# Mutations in a minibinder against a Lachnospiraceae AIG2-like protein

The target was the gamma-glutamylcyclotransferase AIG2-like domain-containing protein from Lachnospiraceae.

Target sequence: MHQIFVYGTLLKGMYNYEIYCSAEDSYRQKAYVDGLLYSLKGRRYPALIEGKERIAGEIHEVSEQTLKKIDELESYFGEGHPENEYDKKFVMAYAEDGSEIGEVPVYFYNIRNEKNRALLDQRITCNDYRKYVE

Starting 72-residue minibinder, the initial reference: MKLTREQKKRVRSKVIKQYGDEIDPDKITFEEFKELVKEVVELLSPYPSFPNIEPSEEDYKEILELFKEVMQ

Modelled complex:
């Protein structure tokens, strides 16, 4: 089993959670990571880039099979791949009270790609994608 | 020209990420699915490893099969 932090369409109750998480996969807890959250032009999913704001999300525990499918969903082809839409990076996750949970993989939007960078739209200033799409 | 299996999986994943909340795999017709794939192929056209060609009819059918495998 592997932990991941999610902040967008894989949040519990969101459509991709229902598609990708099987009976052996589970939501674990609410969590926060440091970053900046953006909408994307012409896309129906968000982008997380590096930053200092606390971004709301969830830690899920998933099988290795589920993790490989999520890598495909996120267009993650491997570390440093120039055509990644999202890079997978380990960062510290925080609990609601600010205490450290531990390092978890997170899918950060690849801004090394100029075409990806050009799609950044508006800051999601509430730092919570679930609330943003309500 | 025919898409590779990896290119078809890339298209399938982008269809789901962009449109997954709008698609019922039991109700979508092949012609409706093809239109979504055409839009997604345009989203992938900036990437050098993805060919700038329209999928063949066989490609569309194989992408639909891959899509249904994930949606089950």
């Amino acid at each position: 089993m592997h932990q991941i932090f999610v902040y967008g369409t894989l949040l519990k109750g969101m459509y991709n959670y229902e598609i990708y998480c099987s009976a052996e996969d589970s939501y674990r807890q609410k969590a926060y990571v440091d970053g900046l959250l953006y909408s994307l032009k012409g896309r129906r999913y968000p982008a997380l880039i590096e930053g200092k704001e606390r971004i709301a999300g969830e830690i899920h525990e998933v099988s290795e099979q589920t993790l490989k499918k999520i890598d495909e969903l996120e267009s993650y082809f491997g570390e440093g791949h120039p055509e990644n839409e999202y890079d997978k990076k380990f960062v510290m996750a925080y609990a609601e009270d600010g205490s450290e949970i531990g390092e978890v993989p997170v899918y950060f939007y690849n801004i090394r790609n100029e075409k990806n960078r050009a799609l950044l739209d508006q800051r999601i200033t509430c730092n919570d994608y679930r609330k943003y799409v309500e | 020209m025919k898409l590779t299996r990896e290119q078809k999986k890339r298209v399938r994943s982008k269809v789901i990420k962009q449109y997954g909340d709008e698609i019922d795999p039991d109700k979508i017709t092949f012609e409706e699915f093809k239109e979504l794939v055409k839009e997604v192929v345009e989203l992938l056209s900036p990437y050098p490893s993805f060919p700038n060609i329209e999928p063949s009819e066989e490609d569309y059918k194989e992408i639909l099969e891959l899509f249904k495998e994930v949606m089950q």

All structures and binding outcomes described here were predicted, not measured.

## D21I+Y47R

The first candidate combined D21I in the binder's first helix with Y47R in the loop after its second, and ranked worse than the reference. Ile21 still lay against target Tyr15 but lacked the aspartate's salt bridge to target Arg44, and binder Gln18 lost its hydrogen bonding to that arginine. Binder Arg47 and Lys14 both came near the like-charged target Arg43. Either mutation could have contributed.

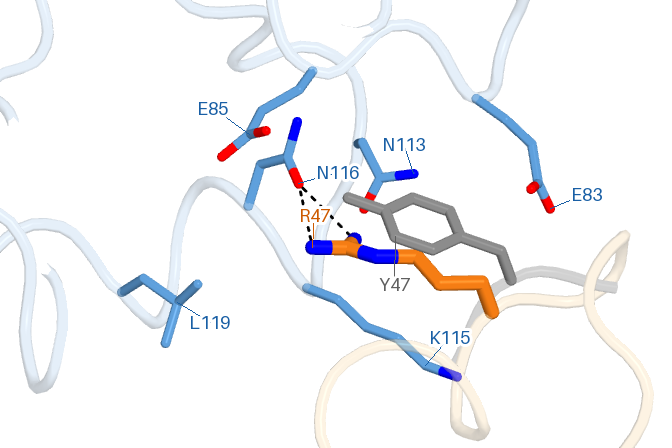
Y47R, with the old side chain in gray, the new one in orange and target residues, including Glu83, Lys115 and Asn116, in blue. These views use one predicted model apiece and draw its polar contacts as dashes; some don't hold up in repeat predictions, and the text doesn't count them.

## Y47R

On its own, Y47R also scored below the reference. The arginine preserved the hydrogen bond to target Asn116 and reached Lys115, but gave up the tyrosine's contact with Glu83 and approached Arg43. Lost aromatic packing and charge repulsion were both plausible costs.

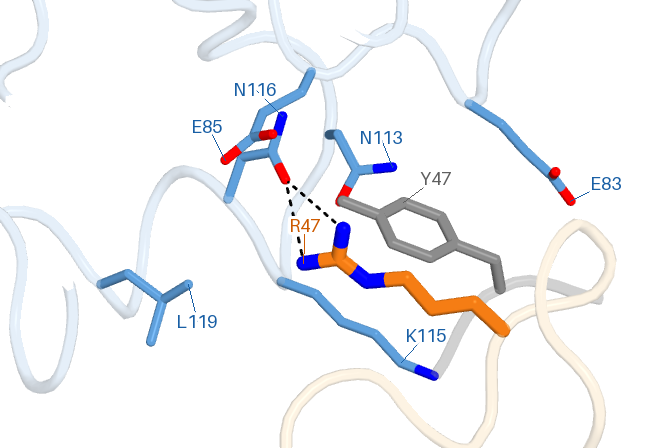
Y47R beside target Glu83, Lys115 and Asn116.

## G20F

The calculation disfavored G20F, in the first helix. The backbone of binder Gly20 had hydrogen-bonded to target Tyr15. A phenyl ring may not fit where the backbone comes so close, but the candidate could not be placed reliably, so its contacts were unknown.

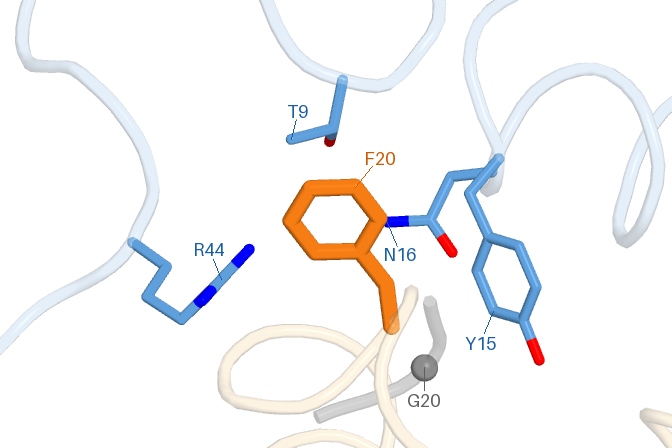
G20F with target Thr9, Tyr15, Asn16 and Arg44.

## K9S

K9S, earlier in the same helix, ranked about level with the reference and was not kept. Binder Lys9 had formed a salt bridge with target Glu72, which the short serine hardly reached. Backbone hydrogen bonding to target Tyr15 also shifted from binder Gly20 to Lys17. The salt bridge appeared dispensable in this background.

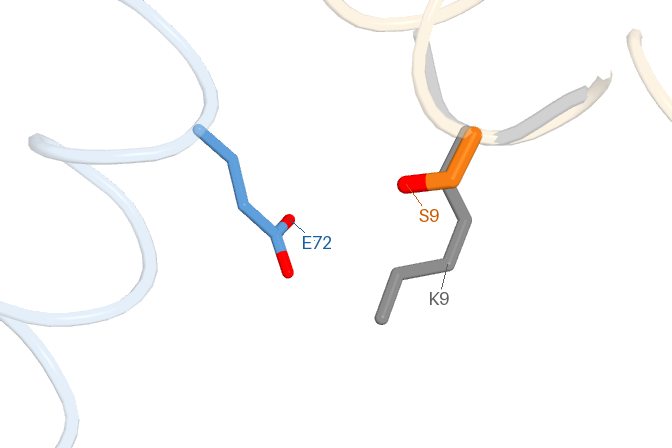
K9S and target Glu72.

## Y19D

The candidate carrying Y19D, in the first helix, scored far below the reference. Binder Tyr19 had only grazed target Arg44, and the mutant's placement was uncertain, so contacts did not explain the size of the drop. The ring may have supported the binder's own fold in a way a small, charged side chain could not.

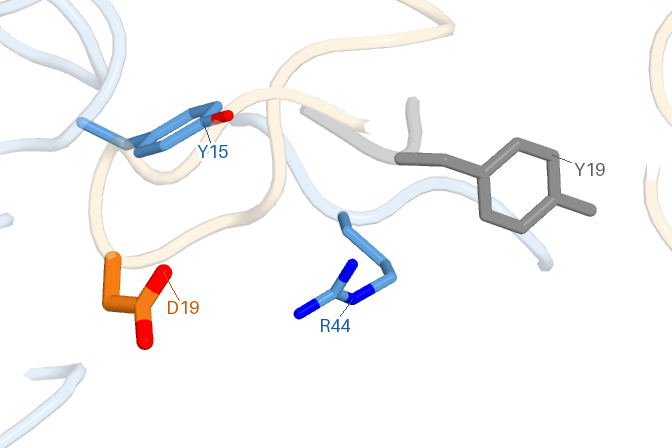
Y19D, overlaid on the earlier design's pose, with target Tyr15 and Arg44.

## E22L

E22L, at the end of the first helix, was favored by the calculation and became the reference. Binder Glu22 had both rested against target Arg44 and paired with its charge, whereas leucine retained only the packing. Arginine's long aliphatic stem can accommodate a nonpolar neighbor, and leucine's helix-forming tendency may also have helped.

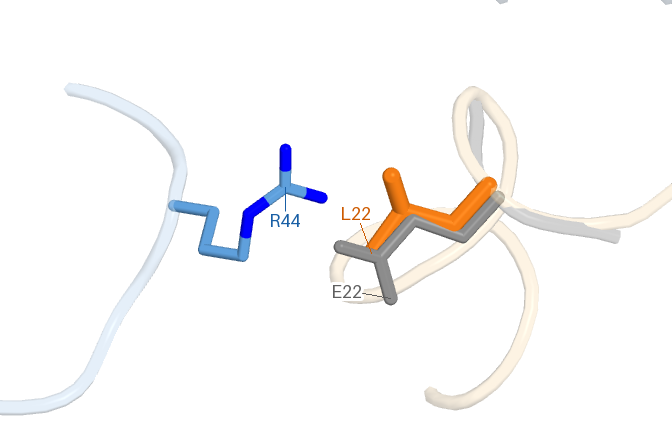
E22L next to target Arg44.

## D21L

Added to the E22L reference, the adjacent mutation D21L ranked worse. Like isoleucine before it, leucine stayed against target Tyr15 without the salt bridge to Arg44, and binder Gln18 again lost its hydrogen bonding to that arginine, along with its packing there. A bulky nonpolar residue at position 21 may therefore have unsettled the neighboring polar network.

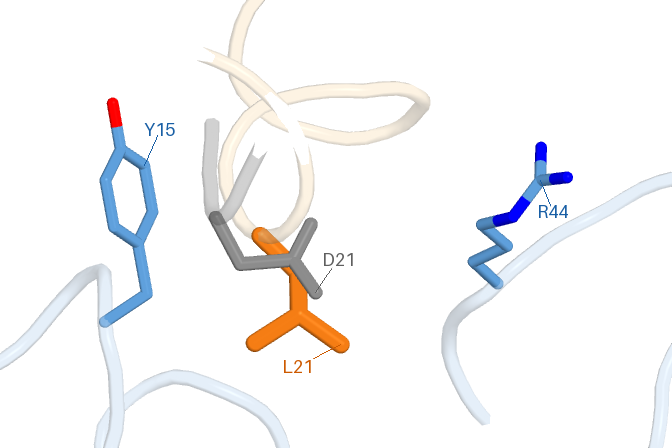
D21L with target Tyr15 and Arg44.

## S49D

The loop mutation S49D left the ranking essentially unchanged and was not adopted. Binder Ser49 had hydrogen-bonded to target Glu83 through both backbone and side chain. Aspartate kept the backbone bond but set a negative charge beside the glutamate. New backbone hydrogen bonds, from binder Leu43 to target Arg43 and binder Pro46 to target Asn113, may have offset the repulsion.

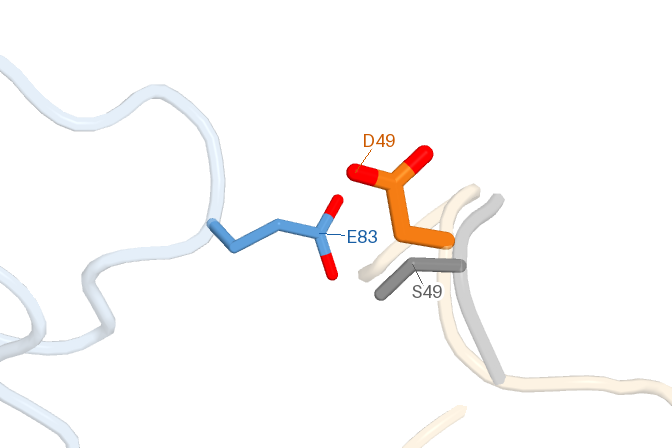
S49D beside target Glu83.

## R12L

R12L, in the first helix, was disfavored. Binder Arg12 had formed a salt bridge with target Glu72, while leucine made no persistent contact with the target. Given the neutral result for K9S, Arg12 seemed the more important partner for this glutamate.

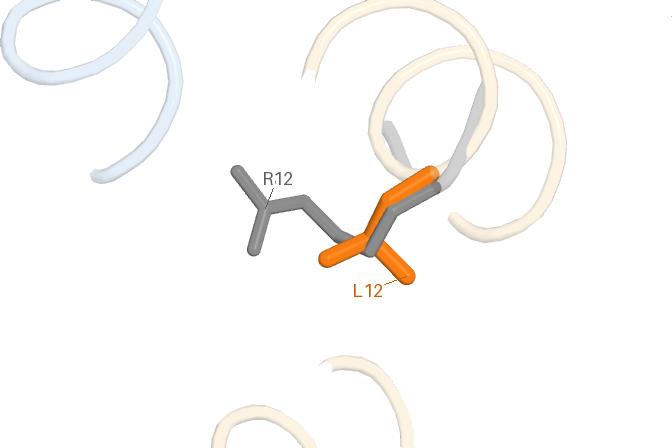
R12L, with the old binder overlaid on the new pose and no target residue near enough to draw.

## I16V+L22H

Together, the first-helix mutations I16V+L22H scored below the reference. Val16 still met target Tyr20 and Leu73, as isoleucine had, and His22 added a hydrogen bond to the existing contact with target Arg44. No lost contact accounted for the result. Valine may have filled the hydrophobic patch less fully, or histidine may have suited the helix less well, but the effects were not separated.

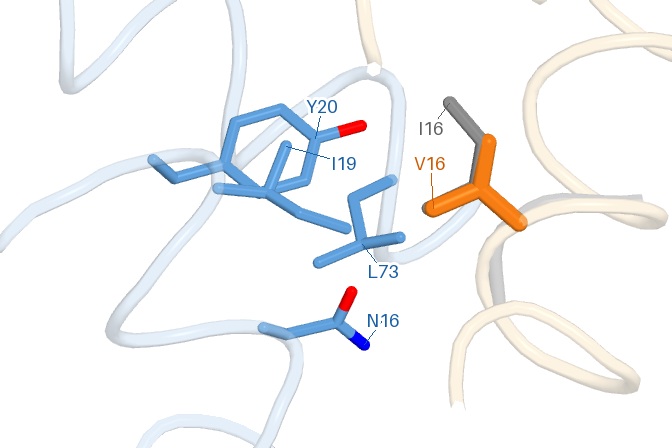
I16V among target Asn16, Ile19, Tyr20 and Leu73.

## D21G+V70E

The candidate pairing D21G in the first helix with V70E in the third ranked better, and both mutations joined E22L in the reference. Gly21 gave up the salt bridge to target Arg44 and only brushed Tyr15 and Ile19. Glu70 kept the valine's contact with target Tyr20 and added a hydrogen bond to it, despite lying near the like-charged Glu72. Elsewhere, binder Lys14 gained a hydrogen bond to target Ser75, while binder Ser13 and Gln18 lost hydrogen bonds to target Glu72 and Arg44, respectively.

A carboxylate is a good acceptor for a tyrosine hydroxyl, and glycine avoids the bulk tried earlier at position 21. Neither mutation was tested alone, however, so neither could be credited.

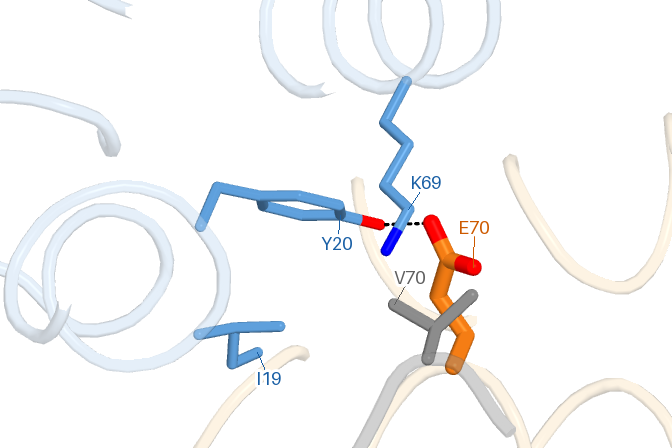
V70E with target Ile19, Tyr20 and Lys69.

## L22P

L22P was strongly disfavored by the calculation. In this reference, binder Leu22 leaned on target Tyr15. Proline lost that contact and scarcely reached target Arg44, and the bond between binder Lys14 and target Ser75 disappeared. Because proline lacks an amide hydrogen and constrains the backbone, it probably distorted the end of the first helix.

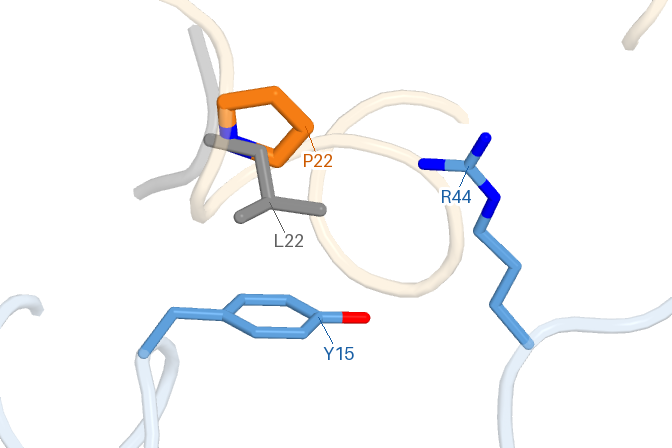
L22P near target Tyr15 and Arg44.

## P46I

P46I, at the end of the second helix, scored above the reference and was carried forward. Isoleucine maintained the proline's contact with target Lys115 and added a backbone hydrogen bond to it. Binder Lys9 regained its salt bridge to target Glu72, while binder Pro48 lost contact with target Glu83. Removing the proline ring may have let the backbone turn toward the lysine while keeping a nonpolar surface against its stem.

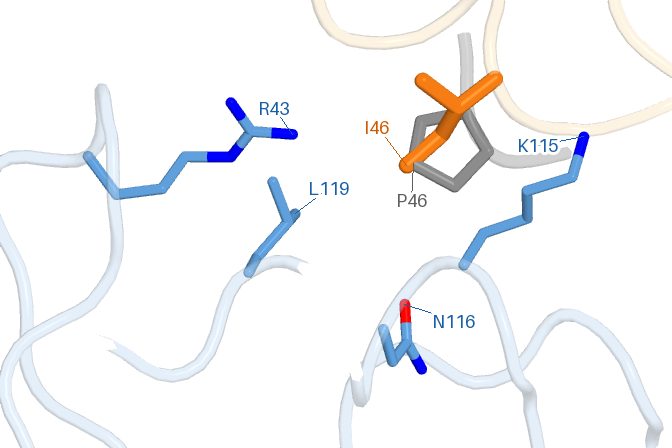
P46I with target Arg43, Lys115, Asn116 and Leu119.

## K14W

The first-helix mutation K14W ranked far worse than the new reference. Tryptophan still hydrogen-bonded to target Ser75, but replaced the salt bridge to Glu85 with packing alone. Binder Gln18 and Tyr19 also ceased to rest against target Arg44. This acidic site appeared to prefer a flexible positive side chain, and the large indole may have displaced nearby contacts.

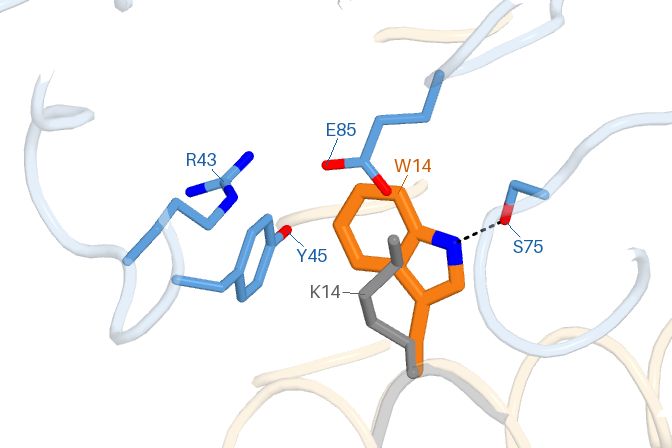
K14W among target Arg43, Tyr45, Ser75 and Glu85.

## Y47A

Y47A, in the loop, scored below the reference. Alanine lost the hydrogen bond to target Asn116 and most of the contact with Glu83. The backbone bond from binder Ile46 to target Lys115 and the salt bridge from binder Lys9 to target Glu72 also lapsed. Both replacements of Tyr47 thus weakened packing against Glu83, suggesting that the ring itself mattered.

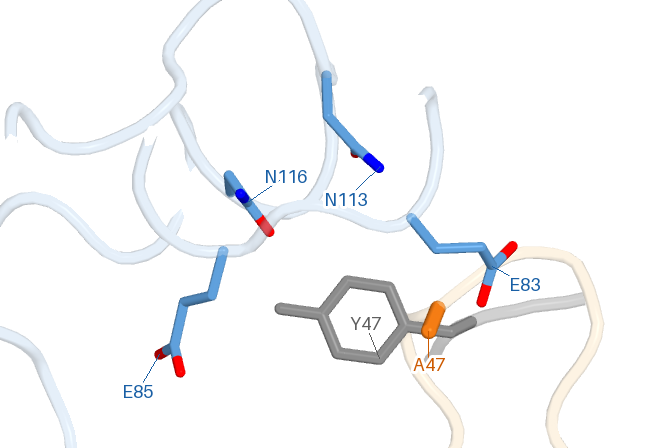
Y47A with target Glu83, Glu85, Asn113 and Asn116.

## I46Y+S49N

The calculation strongly disfavored I46Y+S49N, in the second helix and the following loop. Tyr46 preserved the packing and backbone bond to target Lys115, and Asn49 preserved the hydrogen bonding to target Glu83 while also lying against it. Binder Lys9 lost its salt bridge to target Glu72, but that had been tolerated earlier, so the contacts did not explain the drop. Either larger side chain might have introduced strain.

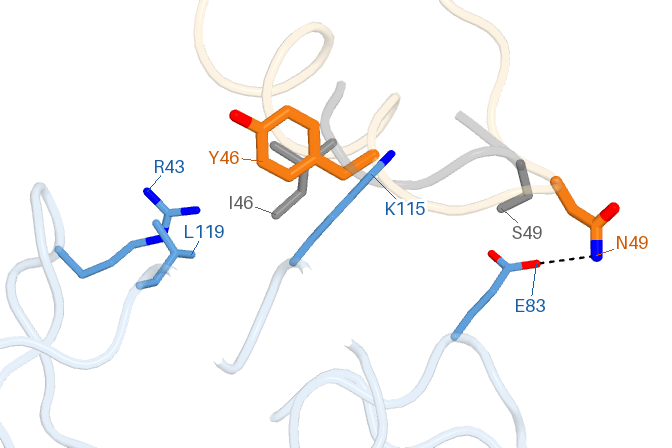
I46Y+S49N with target Arg43, Glu83, Lys115 and Leu119.

## D21G+E22L+P46I+V70E

The best design carried D21G+E22L+P46I+V70E. It ranked far better than the starting binder, and its interface was predicted with confidence.

Final sequence: MKLTREQKKRVRSKVIKQYGGLIDPDKITFEEFKELVKEVVELLSIYPSFPNIEPSEEDYKEILELFKEEMQ

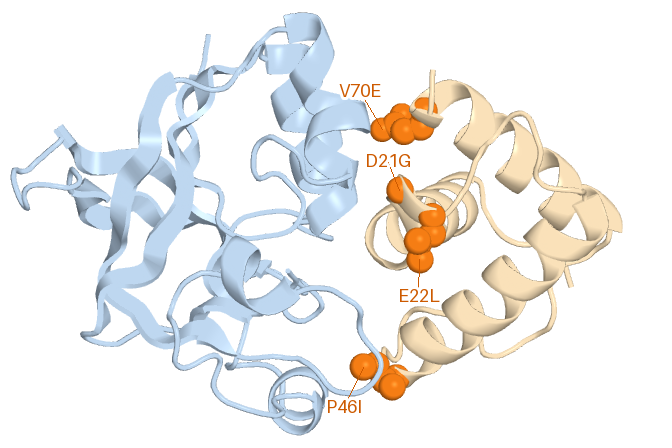
The final complex, with the target in pale blue, the binder in pale orange and side chains that differ from the start as orange spheres.

## What the predictions favored

The binder's first helix carried much of the modelled interface, presenting positive side chains to target glutamates: Lys9 and Arg12 to Glu72, Arg10 to Glu83, Lys14 to Glu85, and Lys17 to Glu74. The predictions favored keeping Arg12 and especially Lys14, whereas Lys9 was replaceable when tested. Binder Ile16 covered target Tyr20 and Leu73, and binder Gln18 hydrogen-bonded to the target backbone at Gly42 and Arg44. Arg10, Lys17 and Gln18 were never mutated, so their value was inferred from contacts alone.

Elsewhere on the binder, the calculation favored tyrosines at 19 and 47 and aliphatic residues at the helix ends, leucine at 22 and isoleucine at 46. Glycine at 21 and a glutamate at 70, facing target Tyr20, were favored as a pair, and nothing tried at 49 improved on serine.

The predictions argued against bulky nonpolar residues at 12, 14, 20 and 21, aspartate at 19, proline at 22, arginine or alanine at 47, and the combinations I16V+L22H and I46Y+S49N. Charge pairing depended on the site: the best design kept its salt bridges to the target's glutamates but had none to target Arg44.